Researcher: The site on this KH domain-containing protein from Bdellovibrio mixes greasy side chains with charged ones and exposed backbone. How does a nanobody cover the first without burying the others unpaired?

The target is: MSEQEKLDARETGKKILHSILHEMLDHAEKVCVEYSVGDRTTVYKVNCHPQSLGQLIGSKGKNIGGIRAVISAMMARKGIRAIIEIPYVAHNNTRMEFSE

The starting nanobody is: QVQLQESGGGLVQAGGSLRLSCTYSGQTDDIALLGWFRQAPGKERETVATIFTGDGHTQYADAVKGRFTISRDNAKDTVYLEMNSLKPEDTAVYYCASFSVISGRGLRYNWGQGTQVTVSS

A model of the two together, with the target as the first chain:
Amino acid sequence: MSEQEKLDARETGKKILHSILHEMLDHAEKVCVEYSVGDRTTVYKVNCHPQSLGQLIGSKGKNIGGIRAVISAMMARKGIRAIIEIPYVAHNNTRMEFSE
Amino acid sequence: QVQLQESGGGLVQAGGSLRLSCTYSGQTDDIALLGWFRQAPGKERETVATIFTGDGHTQYADAVKGRFTISRDNAKDTVYLEMNSLKPEDTAVYYCASFSVISGRGLRYNWGQGTQVTVSS
């Protein structure tokens, strides 16, 4: 697969992931999807309004788990290993300590 | 509420290893994510590693990738942090935390008391 074909596939994955989240989450205007290309993995990074994080993750993590499964399957057809990260949960969650 | 109890901290020499444990109890059915966080003196609390309960997906801070491993034992309601190749900059209080989703949208955080890890050069 050419580098251009891989780039096109990653952009398609970004658009589809954004569209799913835009339809699924409150405060859809705050949805942001970016990605970075690592050695063997494309990492999609998802941000949304803090009040929508529960919707993104879902009870017992079922929503994000389902989204990961679908995106992974799509990208695998193009020979690309893809994962999804939620940076606020992974990098600095002190801004979310007071959610209750 | 979820109650969390950390253990396994201590003093270790650079290059050494430690394993942190965190037992959780209470309203654990709603837990969507478990994680380890750390706070060094004069710094903000930062994420170290997280694990999603639904699919087992893990995320790591860049500073610990390849050295630290998060894992979970559902039978013991315990999450672990295996820390290898420790460096002085890993010195911090390490906290276990749970993240629960309530009614499909509400997010609730619970924190343990912390355990000190000190890495001497």
């Amino acid at each position: 697969m050419s580098e251009q074909e891989k780039l096109d596939a990653r952009e398609t994955g970004k658009k589809i992931l954004h569209s799913i989240l835009h339809e699924m989450l409150d405060h859809a205007e705050k949805v942001c999807v970016e990605y970075s290309v690592g050695d063997r993995t494309t990492v999609y990074k998802v941000n949304c309004h803090p009040q929508s994080l529960g919707q993104l993750i879902g009870s017992k993590g079922k929503n994000i788990g389902g989204i990961r499964a679908v995106i992974s399957a799509m990208m695998a057809r193009k020979g690309i290993r893809a994962i999804i990260e939620i940076p606020y949960v992974a990098h600095n969650n002190t801004r979310m300590e007071f959610s209750e | 509420q979820v109650q969390l109890q950390e253990s396994g901290g201590g003093l270790v020499q650079a290059g050494g290893s430690l394993r942190l444990s965190c037992t959780y109890s209470g309203q654990t059915d709603d837990i969507a994510l478990l994680g380890w966080f750390r706070q060094a003196p004069g710094k903000e609390r930062e994420t170290v590693a997280t694990i999603f309960t639904g699919d087992g997906h893990t995320q790591y801070a860049d500073a610990v990738k390849g050295r630290f491993t998060i894992s979970r034992d559902n039978a013991k309601d315990t999450v672990y942090l295996e820390m290898n190749s420790l460096k002085p900059e890993d010195t911090a209080v390490y906290y276990c935390a749970s993240f629960s989703v309530i009614s499909g949208r509400g997010l609730r955080y619970n924190w343990g008391q912390g355990t000190q890890v000190t890495v001497s050069s």

Modeller: All the structures and binding changes here are computed, with nothing measured at the bench. Numbering runs sequentially along each chain, without an antibody scheme. Every replacement is in the binder, and each trial is compared with the working design, the best so far.

Researcher: In the CDR2 loop, Phe52 rests on target Ile57, Ile64 and Arg68. Would phenylalanine 52 to tryptophan hurt the binder's grip?

Modeller: Yes, predicted binding weakens. Tryptophan keeps the isoleucines and reaches target Ile86 but leaves Arg68, while binder Thr47 and Gln59 lose hydrogen bonds. The larger ring may displace its neighbours.

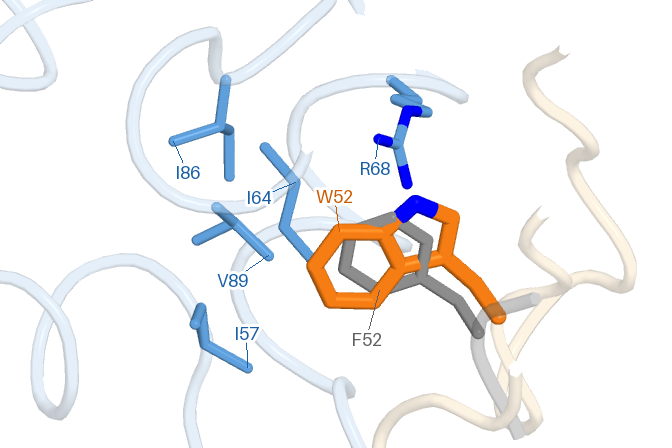
Phenylalanine 52 to tryptophan, old side chain gray and new orange, with target Ile57, Ile64, Arg68 and Ile86 in blue. Only one of the repeated predictions is pictured each time, with dashes for its possible hydrogen bonds; some don't hold up in repeat predictions, and the text doesn't count them.

Researcher: Binder Gln59 hydrogen-bonds to target Arg68 and the Ile86 backbone. Should I expect glutamine 59 to methionine, with phenylalanine 52 to valine, to leave binding intact or change it?

Modeller: Change it for the worse, by prediction. Valine touches only target Gly61, methionine only Glu85, and binder Asp55 loses its salt bridge to target Arg68. Lost packing and lost polar bonds could both matter.

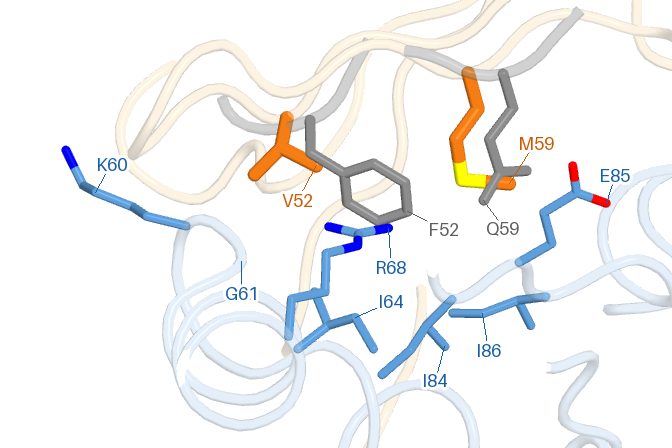
Glutamine 59 to methionine and phenylalanine 52 to valine, near target Gly61, Arg68 and Glu85.

Researcher: Is phenylalanine 52 to glutamine, at that same isoleucine patch, worse than the working design?

Modeller: Yes, it is predicted to be worse. Glutamine hydrogen-bonds to target Arg68, but the binder shifts and the salt bridge goes. A polar bond apparently cannot replace the nonpolar packing.

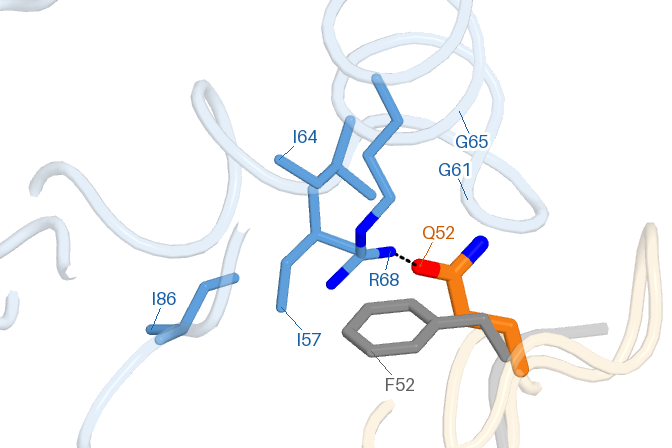
Phenylalanine 52 to glutamine, near target Ile57, Ile64 and Arg68.

Researcher: In CDR3, Leu107 lies against target Leu53 and Gly54. Would leucine 107 to serine hurt?

Modeller: No, modelled binding holds steady. Serine only grazes the target, but binder Phe99 now covers target Leu53, Gly54 and Ile57, which probably compensates. The working design keeps leucine.

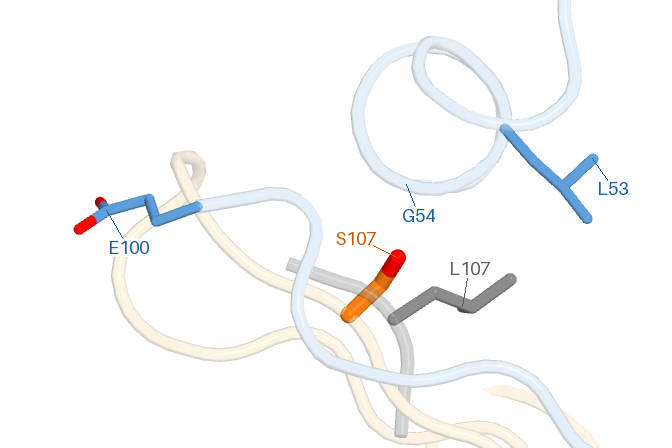
Leucine 107 to serine, near target Leu53 and Gly54.

Researcher: Does leucine 107 to histidine leave binding intact or change it?

Modeller: The prediction leaves it intact, and leucine stays. Histidine meets target Gln51 and hydrogen-bonds to the Gly54 backbone. Binder Phe99 again gains target Leu53 and Ile57, suggesting interchangeable ways to cover this patch.

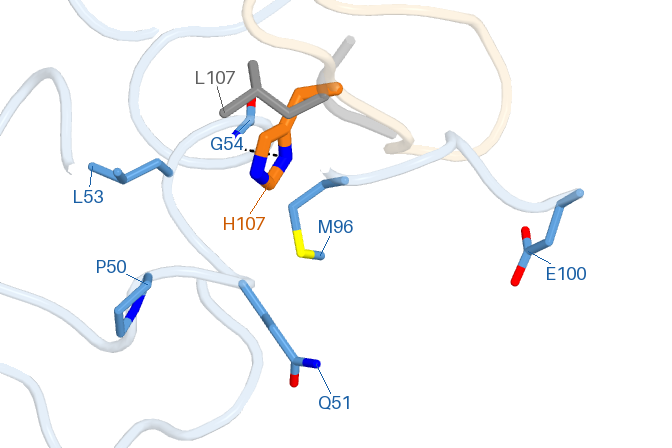
Leucine 107 to histidine, near target Gln51, Leu53 and Gly54.

Researcher: Tyr109, in CDR3, contacts target Met96. Is tyrosine 109 to arginine, with phenylalanine 52 to arginine at the isoleucine patch, worse than the working design?

Modeller: Yes, far worse in the prediction, and no reliable bound arrangement emerges. Positive charge among isoleucines and beside target Arg68 is a plausible cause, though either replacement could contribute.

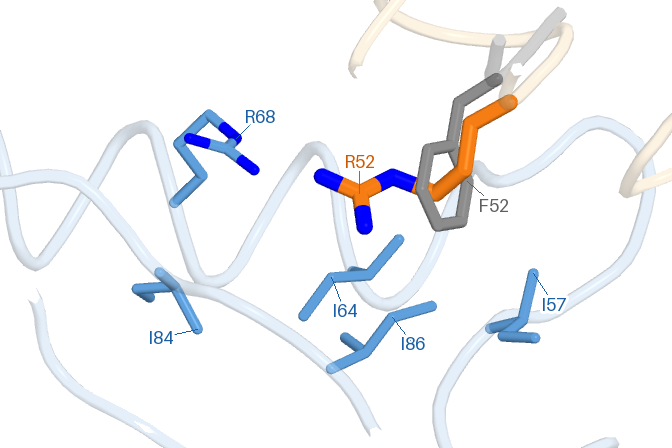
Phenylalanine 52 to arginine, near target Ile57, Ile64 and Arg68.

Researcher: Asp29, in CDR1, brushes target Lys60, and Gly104, in CDR3, skims target Gly54, Gln55 and Ser59. Would aspartate 29 to proline with glycine 104 to alanine hurt?

Modeller: Yes, binding is expected to weaken. Both remain marginal, and binder Thr47 loses its hydrogen bond to the target Val89 backbone. The contacts explain little, though both replacements could stiffen their loops.

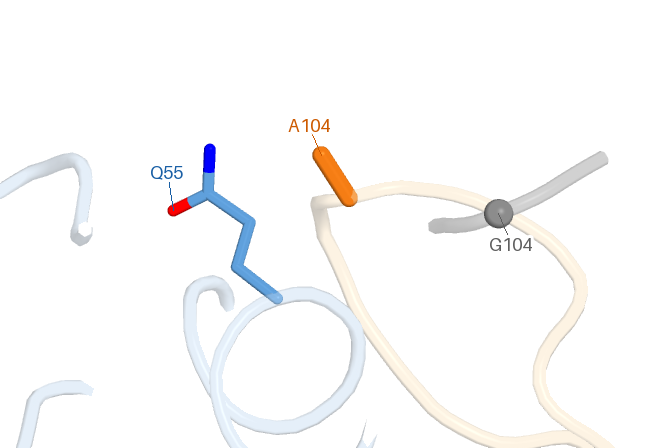
Glycine 104 to alanine, near target Gln55, with the old binder laid onto the new pose.

Researcher: His57, in CDR2, leans on target Arg68 and Ile83. What about histidine 57 to tryptophan, with tyrosine 109 to isoleucine at the contact with target Met96: intact or changed?

Modeller: Changed, for the worse, in the model. The binder docks differently, with tryptophan on target Ala76 and Arg77 and isoleucine on target Gly66. The pair seems to fit the original site poorly.

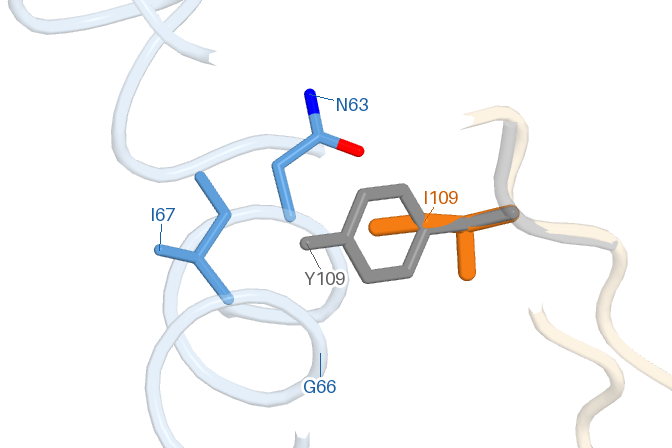
Tyrosine 109 to isoleucine, near target Asn63, Gly66 and Ile67, with the old binder laid onto the new pose.

Researcher: Phe99, in CDR3, touches target Asn93. Is phenylalanine 99 to arginine, with leucine 107 to isoleucine over target Leu53 and Gly54, worse than the working design?

Modeller: Yes, predicted binding is much worse. Isoleucine keeps those contacts, while arginine hardly reaches target Leu53, Tyr88 and Val89. Charge beside that greasy surface is the likelier culprit, but it isn't tested alone.

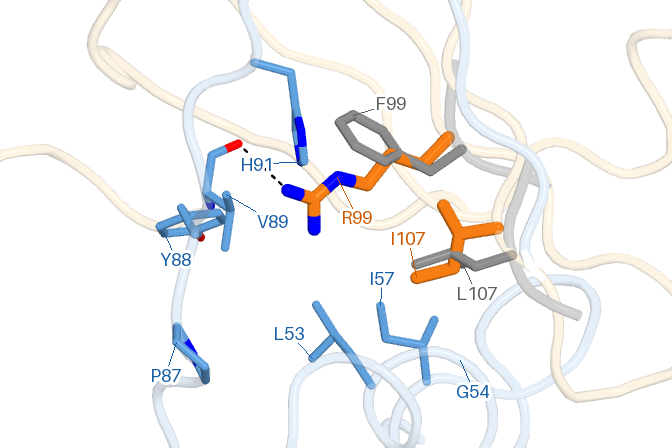
Leucine 107 to isoleucine and phenylalanine 99 to arginine, near target Leu53, Tyr88 and Val89.

Researcher: Asp30, in CDR1, grazes target Lys60. Would aspartate 30 to glutamine, with histidine 57 to phenylalanine over target Arg68 and Ile83, hurt?

Modeller: No, predicted binding improves, and both enter the working design. Glutamine stays peripheral, while phenylalanine extends along the target strand to Ile84 and Glu85. That broader packing may outweigh hydrogen bonds lost by binder Thr47 and Gln59, although the replacements aren't separated.

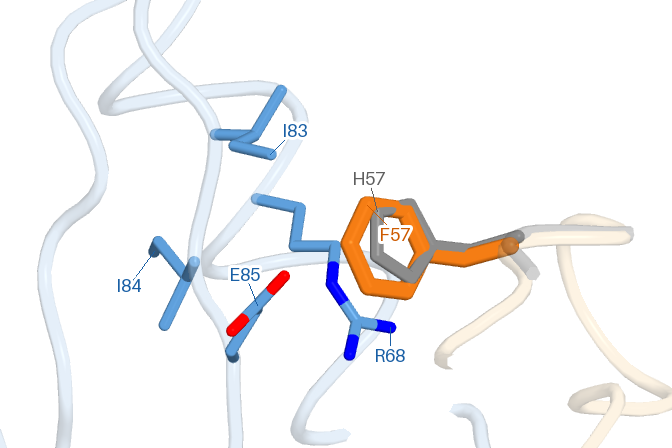
Histidine 57 to phenylalanine, near target Arg68, Ile83, Ile84 and Glu85.

Researcher: Binder Leu107 still sits on target Leu53 and Gly54. Should leucine 107 to glycine leave binding intact or change it?

Modeller: Leave it intact, by prediction, so leucine remains. Glycine makes almost no contact, and binder Phe99 takes over both target residues, probably making the side chain dispensable.

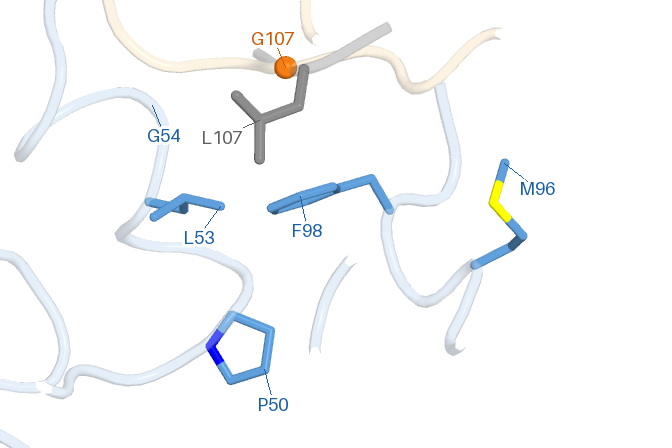
Leucine 107 to glycine, near target Leu53 and Gly54.

Researcher: Thr53, in CDR2, only brushes target Lys60. Is threonine 53 to isoleucine, with leucine 107 to serine at that same CDR3 contact, worse than the working design?

Modeller: No, it is predicted to be better, and both carry forward. Neither touches much, but binder Phe99 settles on target Leu53 and Gly54, and binder Arg45 reaches target Asn92. Serine alone is neutral in the earlier background, so the contacts don't settle where the gain arises.

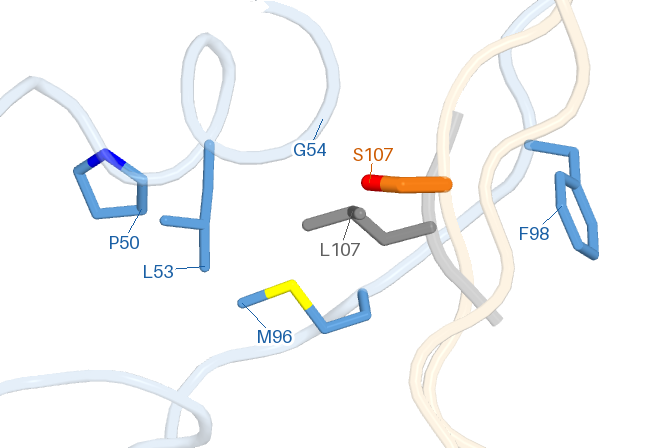
Leucine 107 to serine, near target Leu53, Gly54, Met96 and Phe98.

Researcher: Binder Phe52 now contacts target Ile57, Ile64, Arg68 and Ile86. Would phenylalanine 52 to histidine hurt?

Modeller: Yes, modelled binding drops sharply. The binder shifts, and histidine leaves the patch to hydrogen-bond with target Tyr88. Together with the other variants, this suggests the patch needs a nonpolar ring of phenylalanine's size.

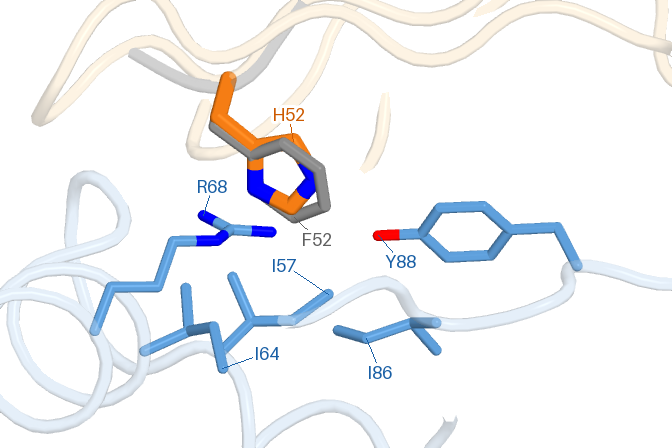
Phenylalanine 52 to histidine, near target Ile57, Ile64, Ile86 and Tyr88.

Researcher: Ala32, in CDR1, sits against target Lys60. Should I expect alanine 32 to tyrosine to leave binding intact or change it?

Modeller: Change it, greatly for the worse, in the prediction. No dependable complex emerges, perhaps because a ring cannot fit where a methyl group meets the target loop.

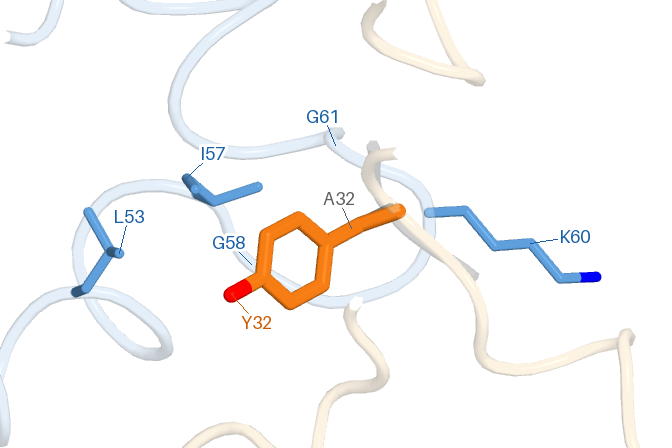
Alanine 32 to tyrosine, near target Gly58, Lys60 and Gly61.

Researcher: Binder Tyr109 now touches target Ala90 and Met96 and hydrogen-bonds to the Ala90 backbone. Is tyrosine 109 to tryptophan worse than the working design?

Modeller: No, computed binding is better, and tryptophan is kept. It gives up that bond and target Met96 but covers Val89 and Ala90. The broader ring probably suits these small nonpolar side chains.

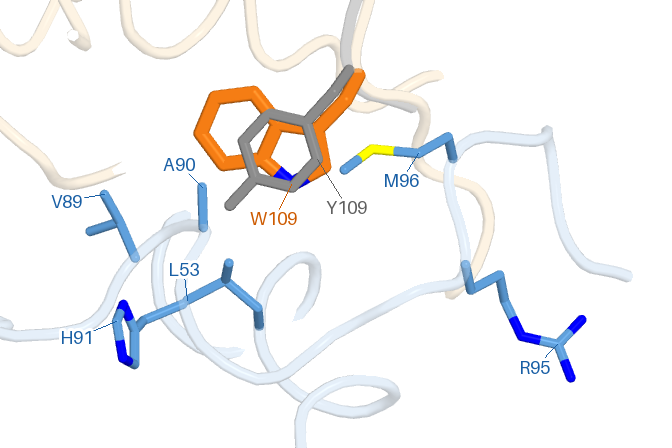
Tyrosine 109 to tryptophan, near target Val89, Ala90 and Met96.

Researcher: In CDR3, Val101 rests on target Gly58 and Ser59, while Gly104 has no lasting contact. Would valine 101 to glycine with glycine 104 to alanine hurt?

Modeller: Yes, predicted binding weakens. The new glycine forms a backbone hydrogen bond with target Ser59, and alanine meets target Gln55. These may not repay valine's packing, or the loop may need glycine at 104.

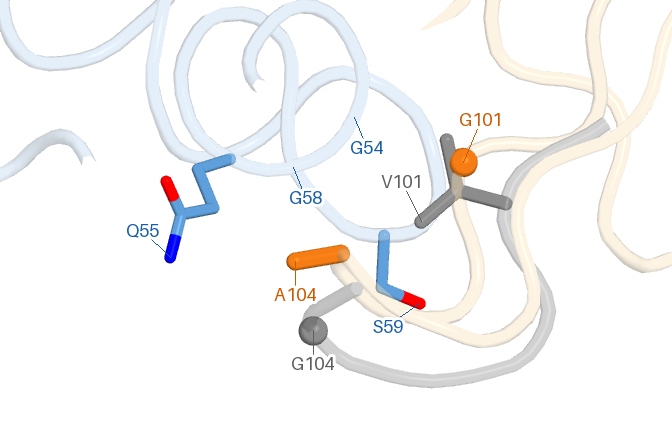
Valine 101 to glycine and glycine 104 to alanine, near target Gln55, Gly58 and Ser59.

Researcher: In CDR2, Gly54 hydrogen-bonds backbone to backbone with target Lys60, and Asp55 touches target Gly65 and pairs with Arg68. Do glycine 54 to serine and aspartate 55 to glutamate leave binding intact?

Modeller: They change it, much for the worse, by prediction. Serine keeps the backbone bond and touches target Gly61, but glutamate loses the salt bridge. Length may matter as well as charge, though serine could also strain the turn.

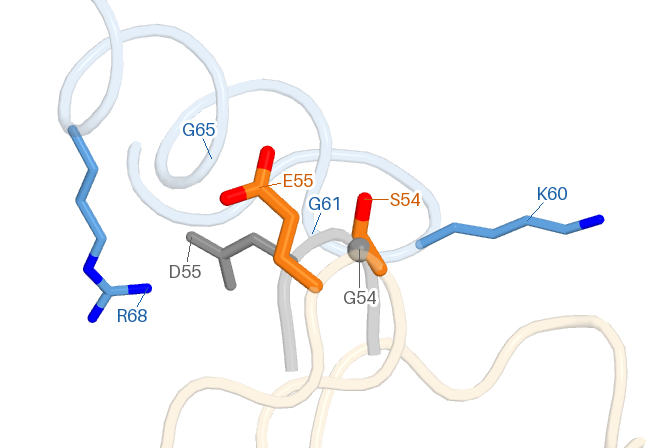
Aspartate 55 to glutamate and glycine 54 to serine, near target Lys60, Gly61, Gly65 and Arg68.

Researcher: Take those binder glycines, one bonded to target Lys60 and one free. Is glycine 54 to isoleucine with glycine 104 to phenylalanine worse than the working design?

Modeller: Yes, worse in the model. Isoleucine meets target Gly61 and Lys62 but loses the backbone bond, and phenylalanine lies on target Gln55. The added bulk may distort either loop.

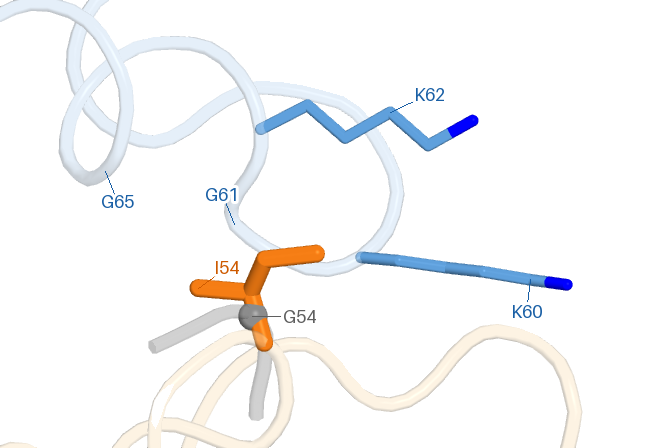
Glycine 54 to isoleucine, near target Lys60, Gly61 and Lys62.

Researcher: Binder Phe99 now spans target Leu53, Gly54 and Ile57. Would phenylalanine 99 to leucine, with glycine 104 to valine at that free position, hurt?

Modeller: Yes, binding is expected to weaken. Leucine retains only target Leu53, and valine scarcely reaches target Gln55. Reduced coverage of the helix is a likely cause, though valine may contribute.

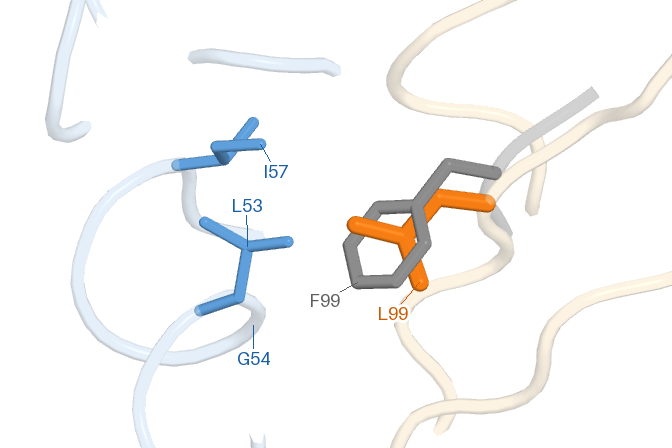
Phenylalanine 99 to leucine, near target Leu53, Gly54 and Ile57.

Researcher: Which design comes out best overall?

Modeller: The one carrying Gln30, Ile53, Phe57, Ser107 and Trp109, which is predicted to bind far better than the start, with a confidently modelled interface.

Its sequence is: QVQLQESGGGLVQAGGSLRLSCTYSGQTDQIALLGWFRQAPGKERETVATIFIGDGFTQYADAVKGRFTISRDNAKDTVYLEMNSLKPEDTAVYYCASFSVISGRGSRWNWGQGTQVTVSS

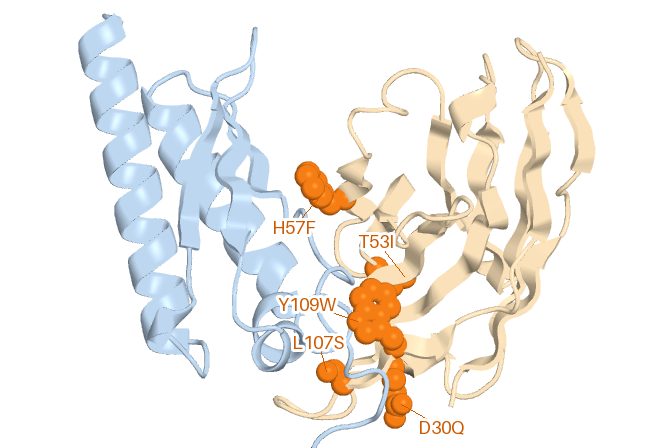
The final complex, target pale blue and binder pale orange, with side chains that differ from the start as orange spheres.

Researcher: What does this target want from a binder?

Modeller: The predictions favor aromatic rings on its nonpolar patches: binder Phe52 on target Ile57, Ile64 and Ile86, binder Phe57 along target Ile83 to Glu85, binder Phe99 over target Leu53, Gly54 and Ile57, and binder Trp109 on target Val89 and Ala90. Around these they favor well-placed polar partners, with binder Asp55 pairing with target Arg68, and binder Gln59 and Gly54 bonding to the target backbone at Ile86 and Lys60.

On the binder, position 107 tolerates small or polar residues, apparently because Phe99 covers for it. The predictions argue against resizing Phe52 or making it polar, and against bulk at Ala32. Less certainly, since the evidence comes from paired replacements, they discourage arginine on the greasy patches, lengthening Asp55, trimming Val101 and adding side chains at Gly54 or Gly104.